# Tuning a minibinder against a DUF104 protein

The target is a DUF104 domain-containing protein from Chloroflexota, possibly a single domain of it: MDKIITAVYEHGVLRPLQDVHLHERETVNLHVLPPRVLISAAAARRKVSRFVLDEISYLMGGEQPALVKTDRLYWRVPVVLTYPTQGTVGTVGFIDVDAETGDLMTTSTLVEELTHNAHALAARSTSHAAS

The starting design is an 88-residue minibinder: DNDKEEKGILIKIQELMSIIKRILKRDDLDPEAIKKFKKVDTDLQIMKEFLKSDKSSEVLKDVLKIIDKYEEALRAFLIALEDEDDDD

Co-folded model of the target and the binder:
């Protein structure tokens, strides 16, 4: 059975993430496997919802993701601000979930941006008497 | 009158934020408690911003339900602290 390893492509080089036990200057043949979807849309949504609940706000949650391909295949999960009576007030941003590994693509800058956008949405949510 | 309802909610928000400030000054909190109360503080700030404009009584009741859940969590935490400090 052929060995399957994971590597990162960077600066024109594939850097293995595991020990490969090759000899120095050894030539090998590579087969680049296509990206796989091992995480369901529902699982990606739940992971994002848990993350925002755990780290940001009880008023935020994940919505229906879309599959997107950039450097890898991701579930792009909208993050929304929700009030009980009004439902979803609006989208505050997105969190990508690696469709193969389930890793959440988060940074502290993203968390700050989501929080800032929630404040902006709340400020714009004015009560108007419209019939 | 919605103005009185809204002012009452804002007073409760400010009281809860003050309690959270006191809790977060403790140096014996585990990371999960710190995260929980920081999230509650964030949500209280969002709701305070939301209430800067007039809201219907129905909206105010829903905001109050959320705030009541936060108060319940804070109250349960404070009770647990008192039980730990009460060594007979």
């Amino acid at each position: 059975m052929d060995k399957i390893i994971t590597a990162v492509y960077e600066h024109g080089v594939l850097r293995p993430l595991q020990d490969v036990h090759l000899h120095e200057r050894e030539t090998v043949n590579l087969h680049v496997l296509p990206p796989r979807v091992l995480i369901s849309a529902a699982a990606a949504r739940r992971k994002v919802s848990r993350f925002v609940l755990d780290e940001i706000s009880y008023l935020m949650g994940g919505e229906q993701p879309a599959l997107v391909k950039t450097d890898r295949l991701y579930w792009r999960v909208p993050v929304v601000l929700t009030y009980p009576t009004q439902g979803t007030v609006g989208t505050v941003g997105f969190i990508d979930v690696d469709a193969e590994t389930g890793d959440l693509m988060t940074t502290s800058t993203l968390v700050e941006e989501l929080t800032h956008n929630a404040h902006a949405l709340a400020a714009r949510s004015t009560s108007h008497a419209a019939s | 009158d919605n103005d009185k309802e809204e002012k009452g909610i804002l007073i409760k928000i400010q009281e809860l934020m003050s309690i959270i400030k006191r809790i977060l000054k403790r140096d014996d909190l585990d990371p999960e408690a710190i995260k929980k109360f920081k999230k509650v503080d964030t949500d209280l700030q969002i709701m305070k911003e939301f209430l800067k404009s007039d809201k219907s009584s129905e909206v105010l009741k829903d905001v109050l339900k959320i705030i009541d859940k936060y108060e319940e969590a804070l109250r349960a935490f404070l009770i647990a602290l008192e039980d730990e400090d009460d060594d007979d």

The site on the target combines a stretch from Leu53 to Leu59, a strand and loop from Leu81 to Gln86, and a helix bearing His119, Ala122 and Ala123. The binder meets it with its second and third helices. Every structure and binding effect here is computed, not measured.

Each round modifies the current lead, the best design so far. Substitutions are always in the binder.

## 1. Position 46

Ile46 lightly touches the target's Leu59, Tyr83, Ala118 and their neighbours. Does histidine in its place make a better or a worse binder?

Prediction: A far worse binder.

No reliable pose emerges. A polar ring probably suits these largely hydrophobic surroundings poorly.

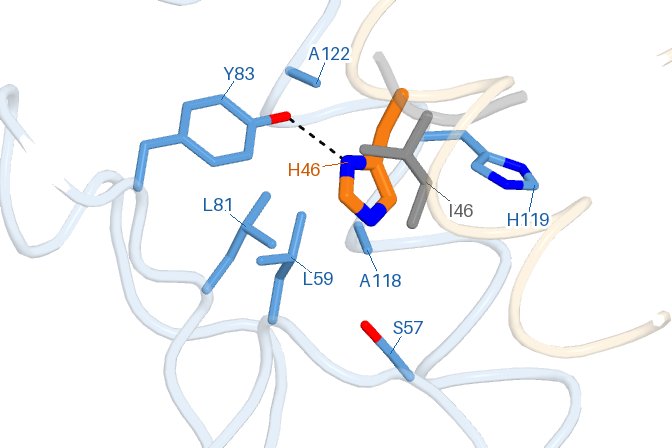
Histidine in place of Ile46 near the target's Leu59, Tyr83 and Ala118, with the old side chain gray, the new one orange and target residues blue. Only one of the repeated predictions is pictured each time, with dashes for its possible hydrogen bonds; the discussion ignores those that don't recur across predictions.

## 2. Positions 11 and 39

This round puts lysine in place of Ile11, which has no steady target contact, and valine in place of Lys39, which hydrogen-bonds to the backbone of the target's Leu53 and Asp54. Improvement or regression?

Prediction: An improvement, and both substitutions enter the lead.

Val39 gives up those bonds but packs along the target's Glu55 to Tyr58, while Lys11 stays clear. The binder's Ser53 and Asp54 gain backbone bonds to the target's Ala122 and Ser127. Neither substitution can be credited alone.

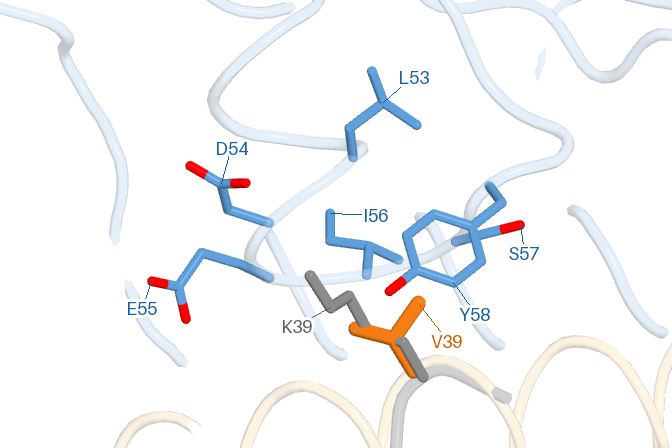
Valine in place of Lys39 beside target residues Leu53 to Tyr58.

## 3. Positions 49, 58 and 59

Glu49 rests on the target's Ala122, while Glu58 and Val59 graze its Thr85 and Gln86. Is binding lost with arginine, aspartate and isoleucine in their respective places?

Prediction: Yes, binding declines.

Arg49 adds contact with the target's His119 and Ile59 with its Tyr83, but backbone bonds to its Ser125 and Ser127 disappear. Those losses may outweigh the extra packing.

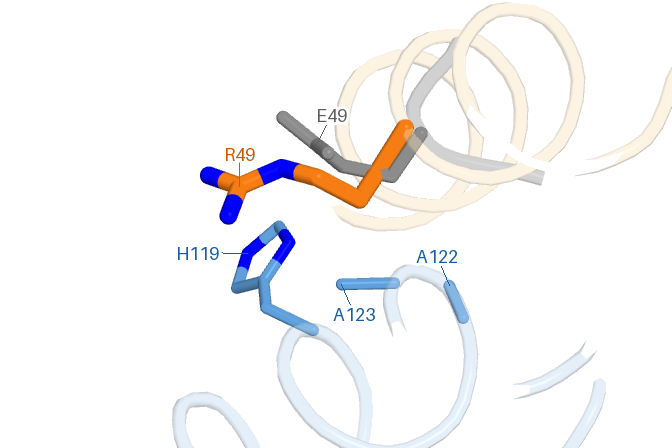
Arginine in place of Glu49 near the target's His119, Ala122 and Ala123.

## 4. Position 50

Phe50 packs against the target's Tyr83, Ala122 and Ser125. Is aspartate in its place favourable or unfavourable for binding?

Prediction: Strongly unfavourable.

The complex has no dependable pose. A small, charged group likely cannot replace the ring's broad nonpolar surface.

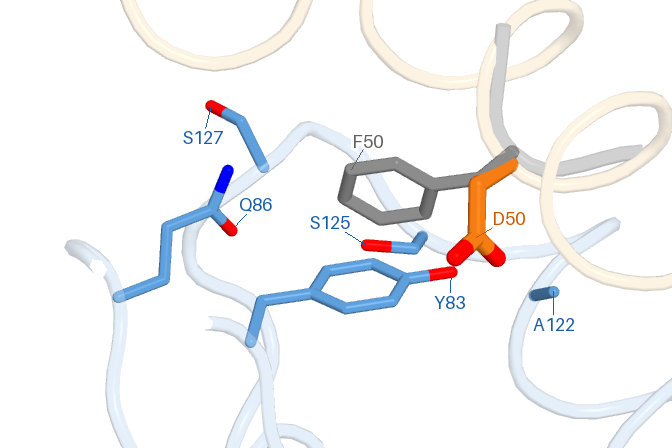
Aspartate in place of Phe50, overlaid on the earlier pose with the target's Tyr83, Ala122 and Ser125.

## 5. Position 36

Lys36 only brushes the target's Tyr58. Does serine in its place give a better or a worse binder?

Prediction: Neither; it stays comparable, and the lead stands.

Ser36 brushes the same tyrosine, and contacts shuffle elsewhere. This position seems to contribute little.

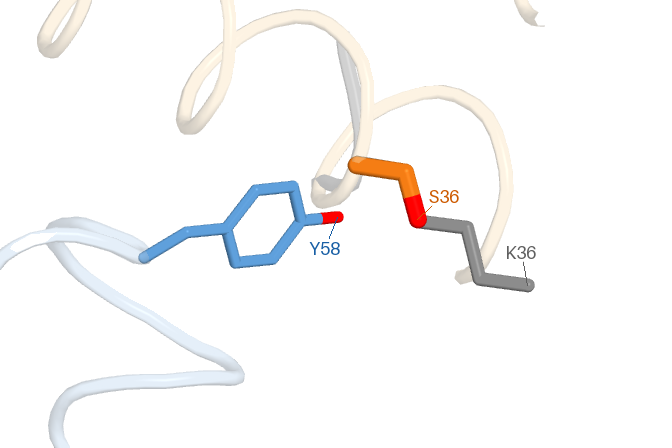
Serine in place of Lys36 near the target's Tyr58.

## 6. Positions 45 and 50

Gln45 leans on the target's His119, and Phe50 on its Tyr83, Ala122 and Ser125. Is lysine in place of Gln45, with isoleucine in place of Phe50, an improvement or a regression?

Prediction: A regression.

Lys45 hardly reaches the histidine, Ile50 misses the serine, and backbone bonds to the target's Ser125 and Ser127 go. The smaller side chain at 50 is a plausible cause, though this round cannot separate the two.

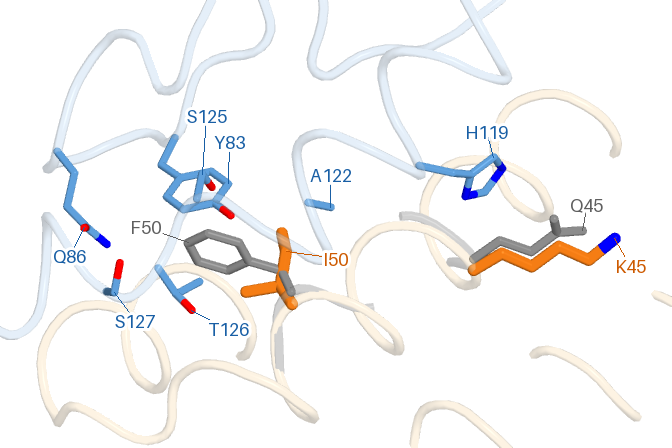
Lysine in place of Gln45 and isoleucine in place of Phe50, near the target's Tyr83, His119 and Ala122.

## 7. Positions 49 and 62

Glu49 contacts the target's Ala122, while Asp62 packs on its Pro84 and hydrogen-bonds to Thr85's side chain and backbone. Is binding lost with aspartate in place of Glu49 and alanine in place of Asp62?

Prediction: Yes, it declines sharply.

Asp49 gains a hydrogen bond to the target's His119, but Ala62 scarcely meets Thr85. Losing the carboxylate that holds this loop probably matters, although the substitutions come together.

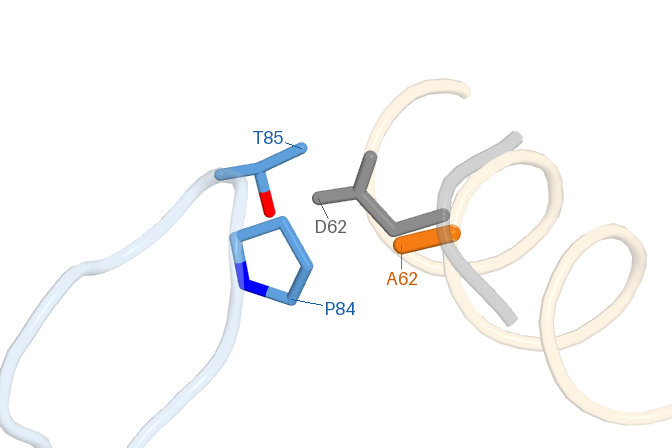
Alanine in place of Asp62 beside the target's Pro84 and Thr85.

## 8. Positions 39 and 62

Val39 lies along the target's Glu55 to Tyr58, and Asp62 bonds to its Thr85. Are alanine in place of Val39 and threonine in place of Asp62 favourable or unfavourable?

Prediction: Strongly unfavourable.

No convincing pose remains. Alanine offers less packing and threonine is a poor mimic of a carboxylate, so either could be responsible.

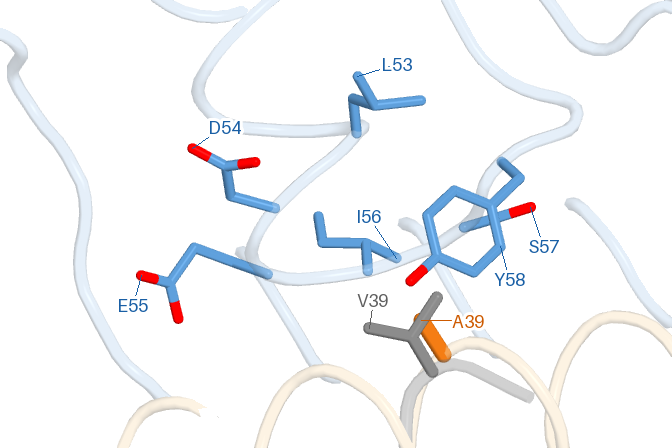
Alanine in place of Val39 beside target residues Leu53 to Tyr58.

## 9. Position 47

Met47 grazes the target's Leu59 and Tyr83. Does leucine in its place make a better or a worse binder?

Prediction: A better binder, which becomes the lead.

Leu47 packs on the target's Leu59, as Ile46 now does, and Phe50 reaches the target's Leu81. The branched, less flexible side chain appears to tighten this hydrophobic cluster.

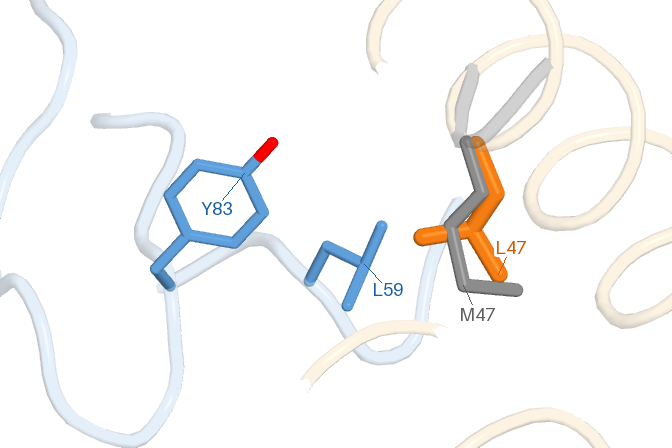
Leucine in place of Met47 near the target's Leu59 and Tyr83.

## 10. Positions 40, 50 and 53

Val40 skims the target's Tyr58, Phe50 sits among its Leu81, Tyr83, Val89 and Ala122, and Ser53 bonds to that alanine's backbone. Are arginine, leucine and phenylalanine in their respective places an improvement or a regression?

Prediction: A large regression.

The variant finds no trustworthy pose. Losing the ring at 50 and the hydroxyl at 53 could both hurt, and the arginine's role is unknown.

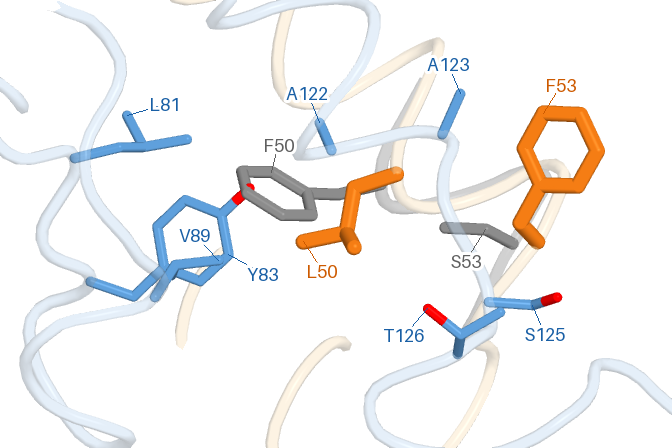
Leucine in place of Phe50 and phenylalanine in place of Ser53, near the target's Tyr83, Ala122 and Thr126.

## 11. Position 53

Besides bonding to the backbone of the target's Ala122, Ser53 packs on its Ala123 and Thr126. Is binding lost with lysine in its place?

Prediction: Yes, binding declines.

Lys53 keeps the packing but drops the hydrogen bond. A short hydroxyl seems better placed to meet the end of this target helix.

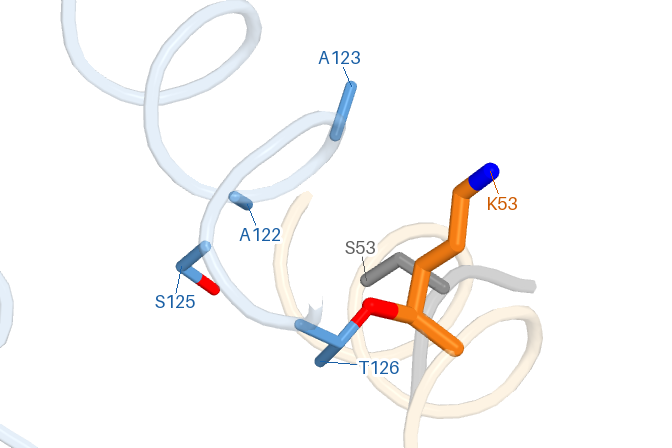
Lysine in place of Ser53 beside the target's Ala122, Ala123 and Thr126.

## 12. Positions 54 and 70

The binder's Asp54 touches the target's Thr126, and Tyr70 rests on the target's Tyr58. Are methionine in place of Asp54 and proline in place of Tyr70 favourable or unfavourable?

Prediction: Strongly unfavourable.

Met54 keeps its contact, but Pro70 leaves the target, and Phe50 slips from the target's Leu81, Val89 and Ala122. Proline removes an aromatic contact and may distort the third helix, though methionine could share the blame.

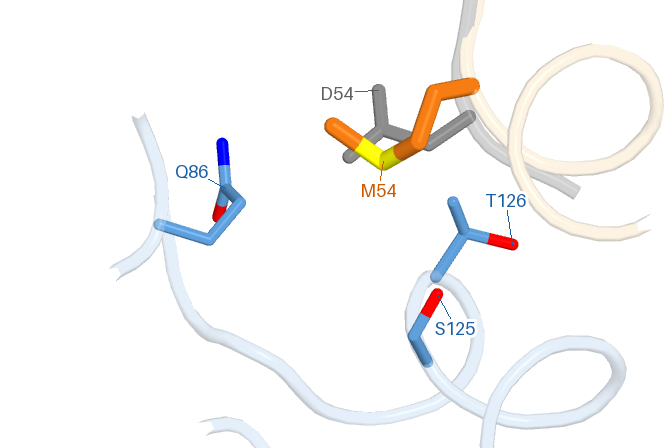
Methionine in place of the binder's Asp54 near the target's Gln86, Ser125 and Thr126.

## 13. Position 42

Thr42 sits just within reach of the target's Ile56 and Thr115. Does valine in its place give a better or a worse binder?

Prediction: A better binder, and it is carried forward.

Val42 touches both lightly, along with the target's Ser57. The contacts hardly explain the gain; exchanging a hydroxyl for a methyl may make this position easier to bury.

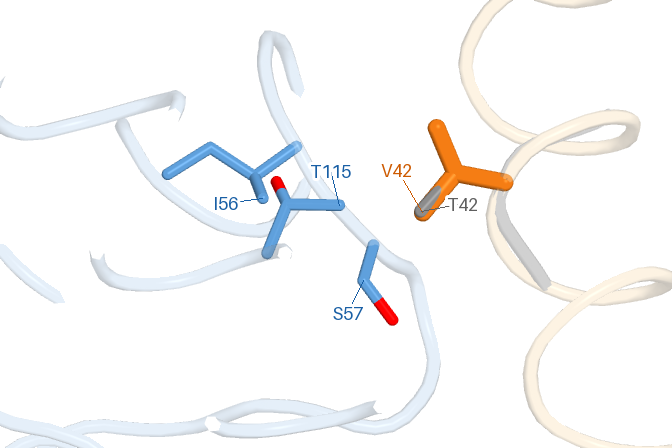
Valine in place of Thr42 near the target's Ile56, Ser57 and Thr115.

## 14. Position 73

Ala73 makes no lasting contact with the target. Is methionine in its place an improvement or a regression?

Prediction: Neither; it performs on par and is not kept.

Met73 reaches the target's Tyr58, but Phe50 loses the target's Leu81 and Val89, and Ser53 its bond to Ala122. Gains and losses may cancel.

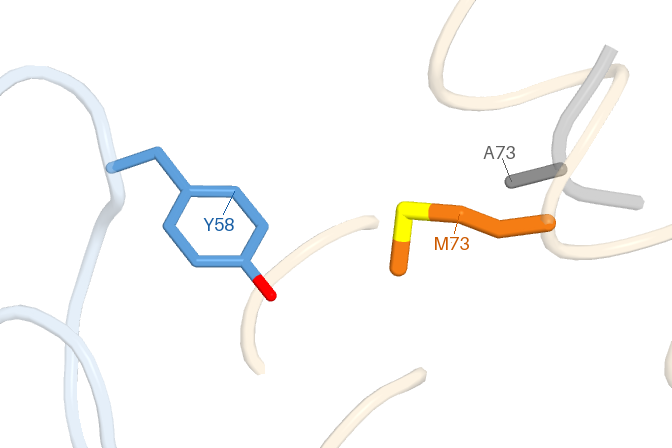
Methionine in place of Ala73 near the target's Tyr58.

## 15. Positions 54 and 70

In the current lead, Asp54 packs on the target's Thr126 and Ser127 and bonds to the latter's backbone, while Tyr70 meets the target's Tyr58. Is binding lost with leucine in place of Asp54 and valine in place of Tyr70?

Prediction: Yes, by a wide margin.

No credible pose results. As in round 12, both the carboxylate and the ring are gone, so proline is not needed for a large drop. Which loss matters more remains unresolved.

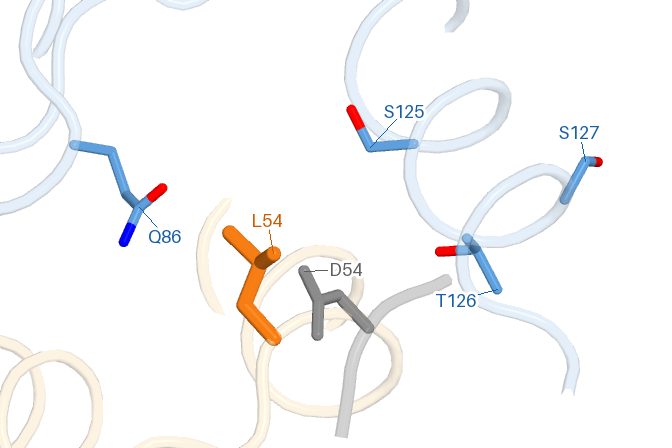
Leucine in place of the binder's Asp54 near the target's Ser125, Thr126 and Ser127.

## 16. Position 50

Phe50 now spans the target's Leu81, Tyr83, Val89, Ala122 and Ser125. Is isoleucine in its place, alone this time, favourable or unfavourable?

Prediction: Unfavourable.

Ile50 retains only the target's Tyr83 and Ala122. Hydrophobicity alone seems insufficient without the ring's size and shape, which fits round 6.

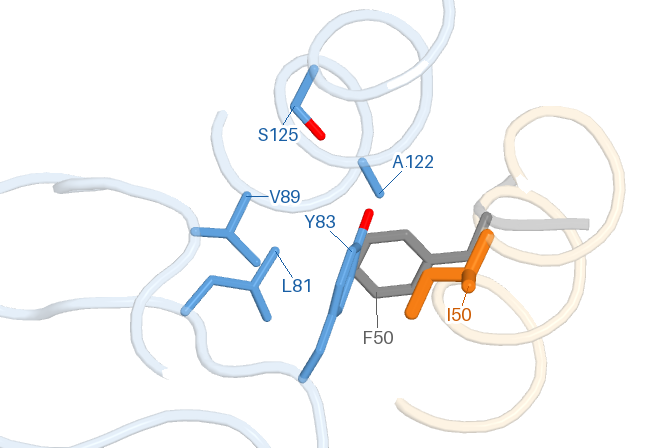
Isoleucine in place of Phe50 among the target's Leu81, Tyr83, Val89 and Ala122.

## 17. Position 45

Gln45 lies against the target's His119. Does arginine in its place make a better or a worse binder?

Prediction: Neither; it stays comparable, so glutamine remains.

Arg45 only skims the histidine, which Ile46 now contacts. Position 45 appears to tolerate different long polar side chains.

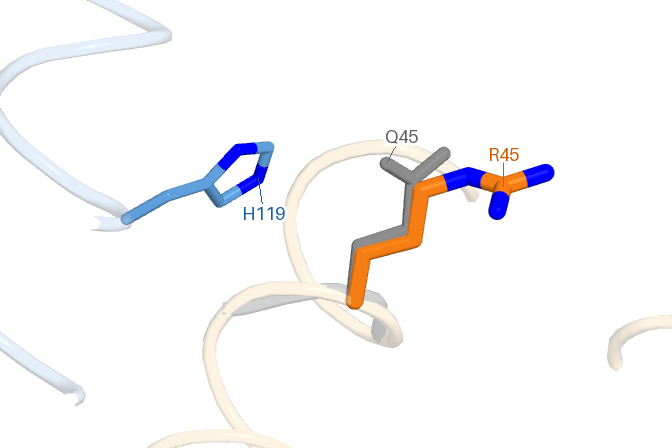
Arginine in place of Gln45 near the target's His119.

## 18. Positions 39, 45 and 49

Val39 packs along the target's Glu55 to Tyr58, Gln45 on its His119 and Glu49 on its Ala122. Are lysine in place of both Val39 and Gln45, and leucine in place of Glu49, an improvement or a regression?

Prediction: An improvement, and all three join the lead.

Lys39 restores the backbone bonds to the target's Leu53 and Asp54 and adds a bond to its Tyr58. Lys45 stays on the histidine, while Leu49 covers the target's His119, Ala122 and Ala123. Leucine plausibly suits those alanines, but the credit belongs to the set. Lysine's return also cautions against crediting valine for round 2.

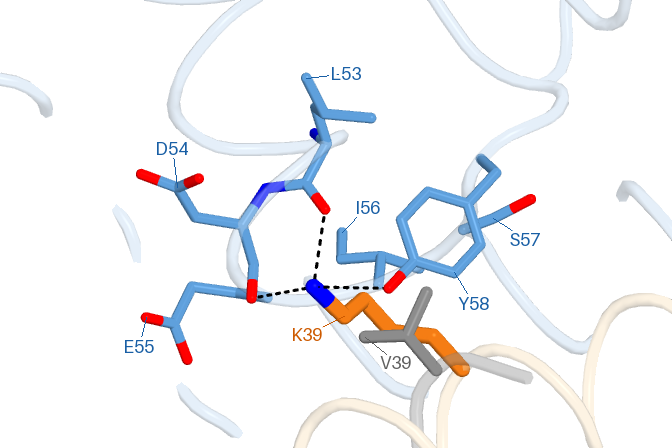
Lysine in place of Val39 beside target residues Leu53 to Tyr58.

## 19. Positions 45, 48 and 53

Lys45 contacts the target's His119, Lys48 has no steady partner, and Ser53 bonds to the backbone of the target's Ala122. Is binding lost with glycine, glutamine and lysine in their respective places?

Prediction: Yes, binding declines.

Gly45 and Lys53 make only faint contact, and Gln48 stays away. The serine's bond vanishes as in round 11, and glycine may also loosen the helix.

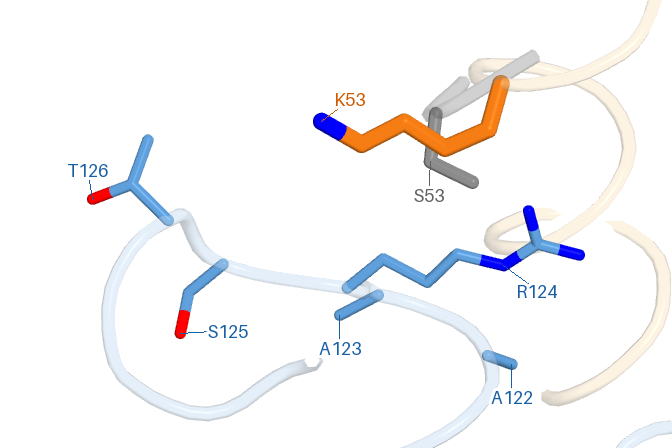
Lysine in place of Ser53 near the target's Ala122, Ala123 and Thr126.

## The resulting design

The best design comes from round 18: DNDKEEKGILKKIQELMSIIKRILKRDDLDPEAIKKFKKVDVDLKILKLFLKSDKSSEVLKDVLKIIDKYEEALRAFLIALEDEDDDD

It differs from the start by Lys11, Val42, Lys45, Leu47 and Leu49, with Lys39 restored. It is predicted to bind far better, through a confidently modelled interface.

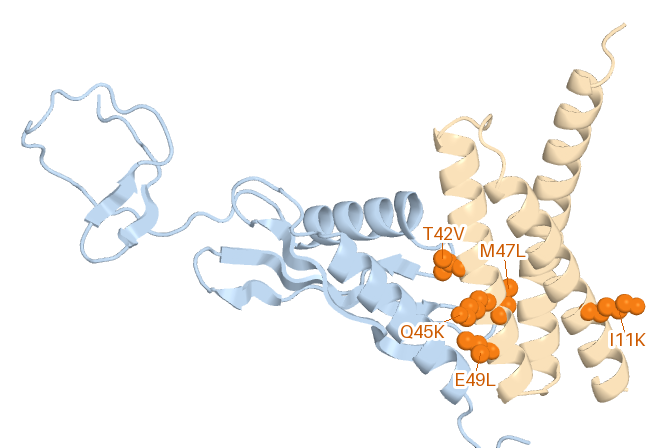
The final complex, with the target pale blue, the binder pale orange and side chains that differ from the start as orange spheres.

## What this target wants

The predictions favour a hydrophobic centre on the binder's second helix. Ile46, Leu47 and an aromatic Phe50 face the patch around the target's Leu59, Leu81 and Tyr83, with Val42 beside its Thr115. Leu49 covers the target's Ala122 and Ala123, though it is tested only in combination.

Polar side chains surround that centre. Ser53 bonds to the backbone of the target's Ala122, Asp62 to its Thr85 loop, and Lys39 to the backbone of its Leu53 and Asp54, though valine also works at 39. Lys35 pairs with the target's Glu55 and Asp43 with its Ser57, while Ile66 rests on its Pro84; these three are never varied.

The predictions argue against histidine at 46, smaller or charged residues at 50, and lysine at 53. On evidence from combined substitutions, they also favour keeping the binder's Asp62, Asp54 and Tyr70. Positions 36 and 73 look more forgiving, as does 45 if it stays long and polar.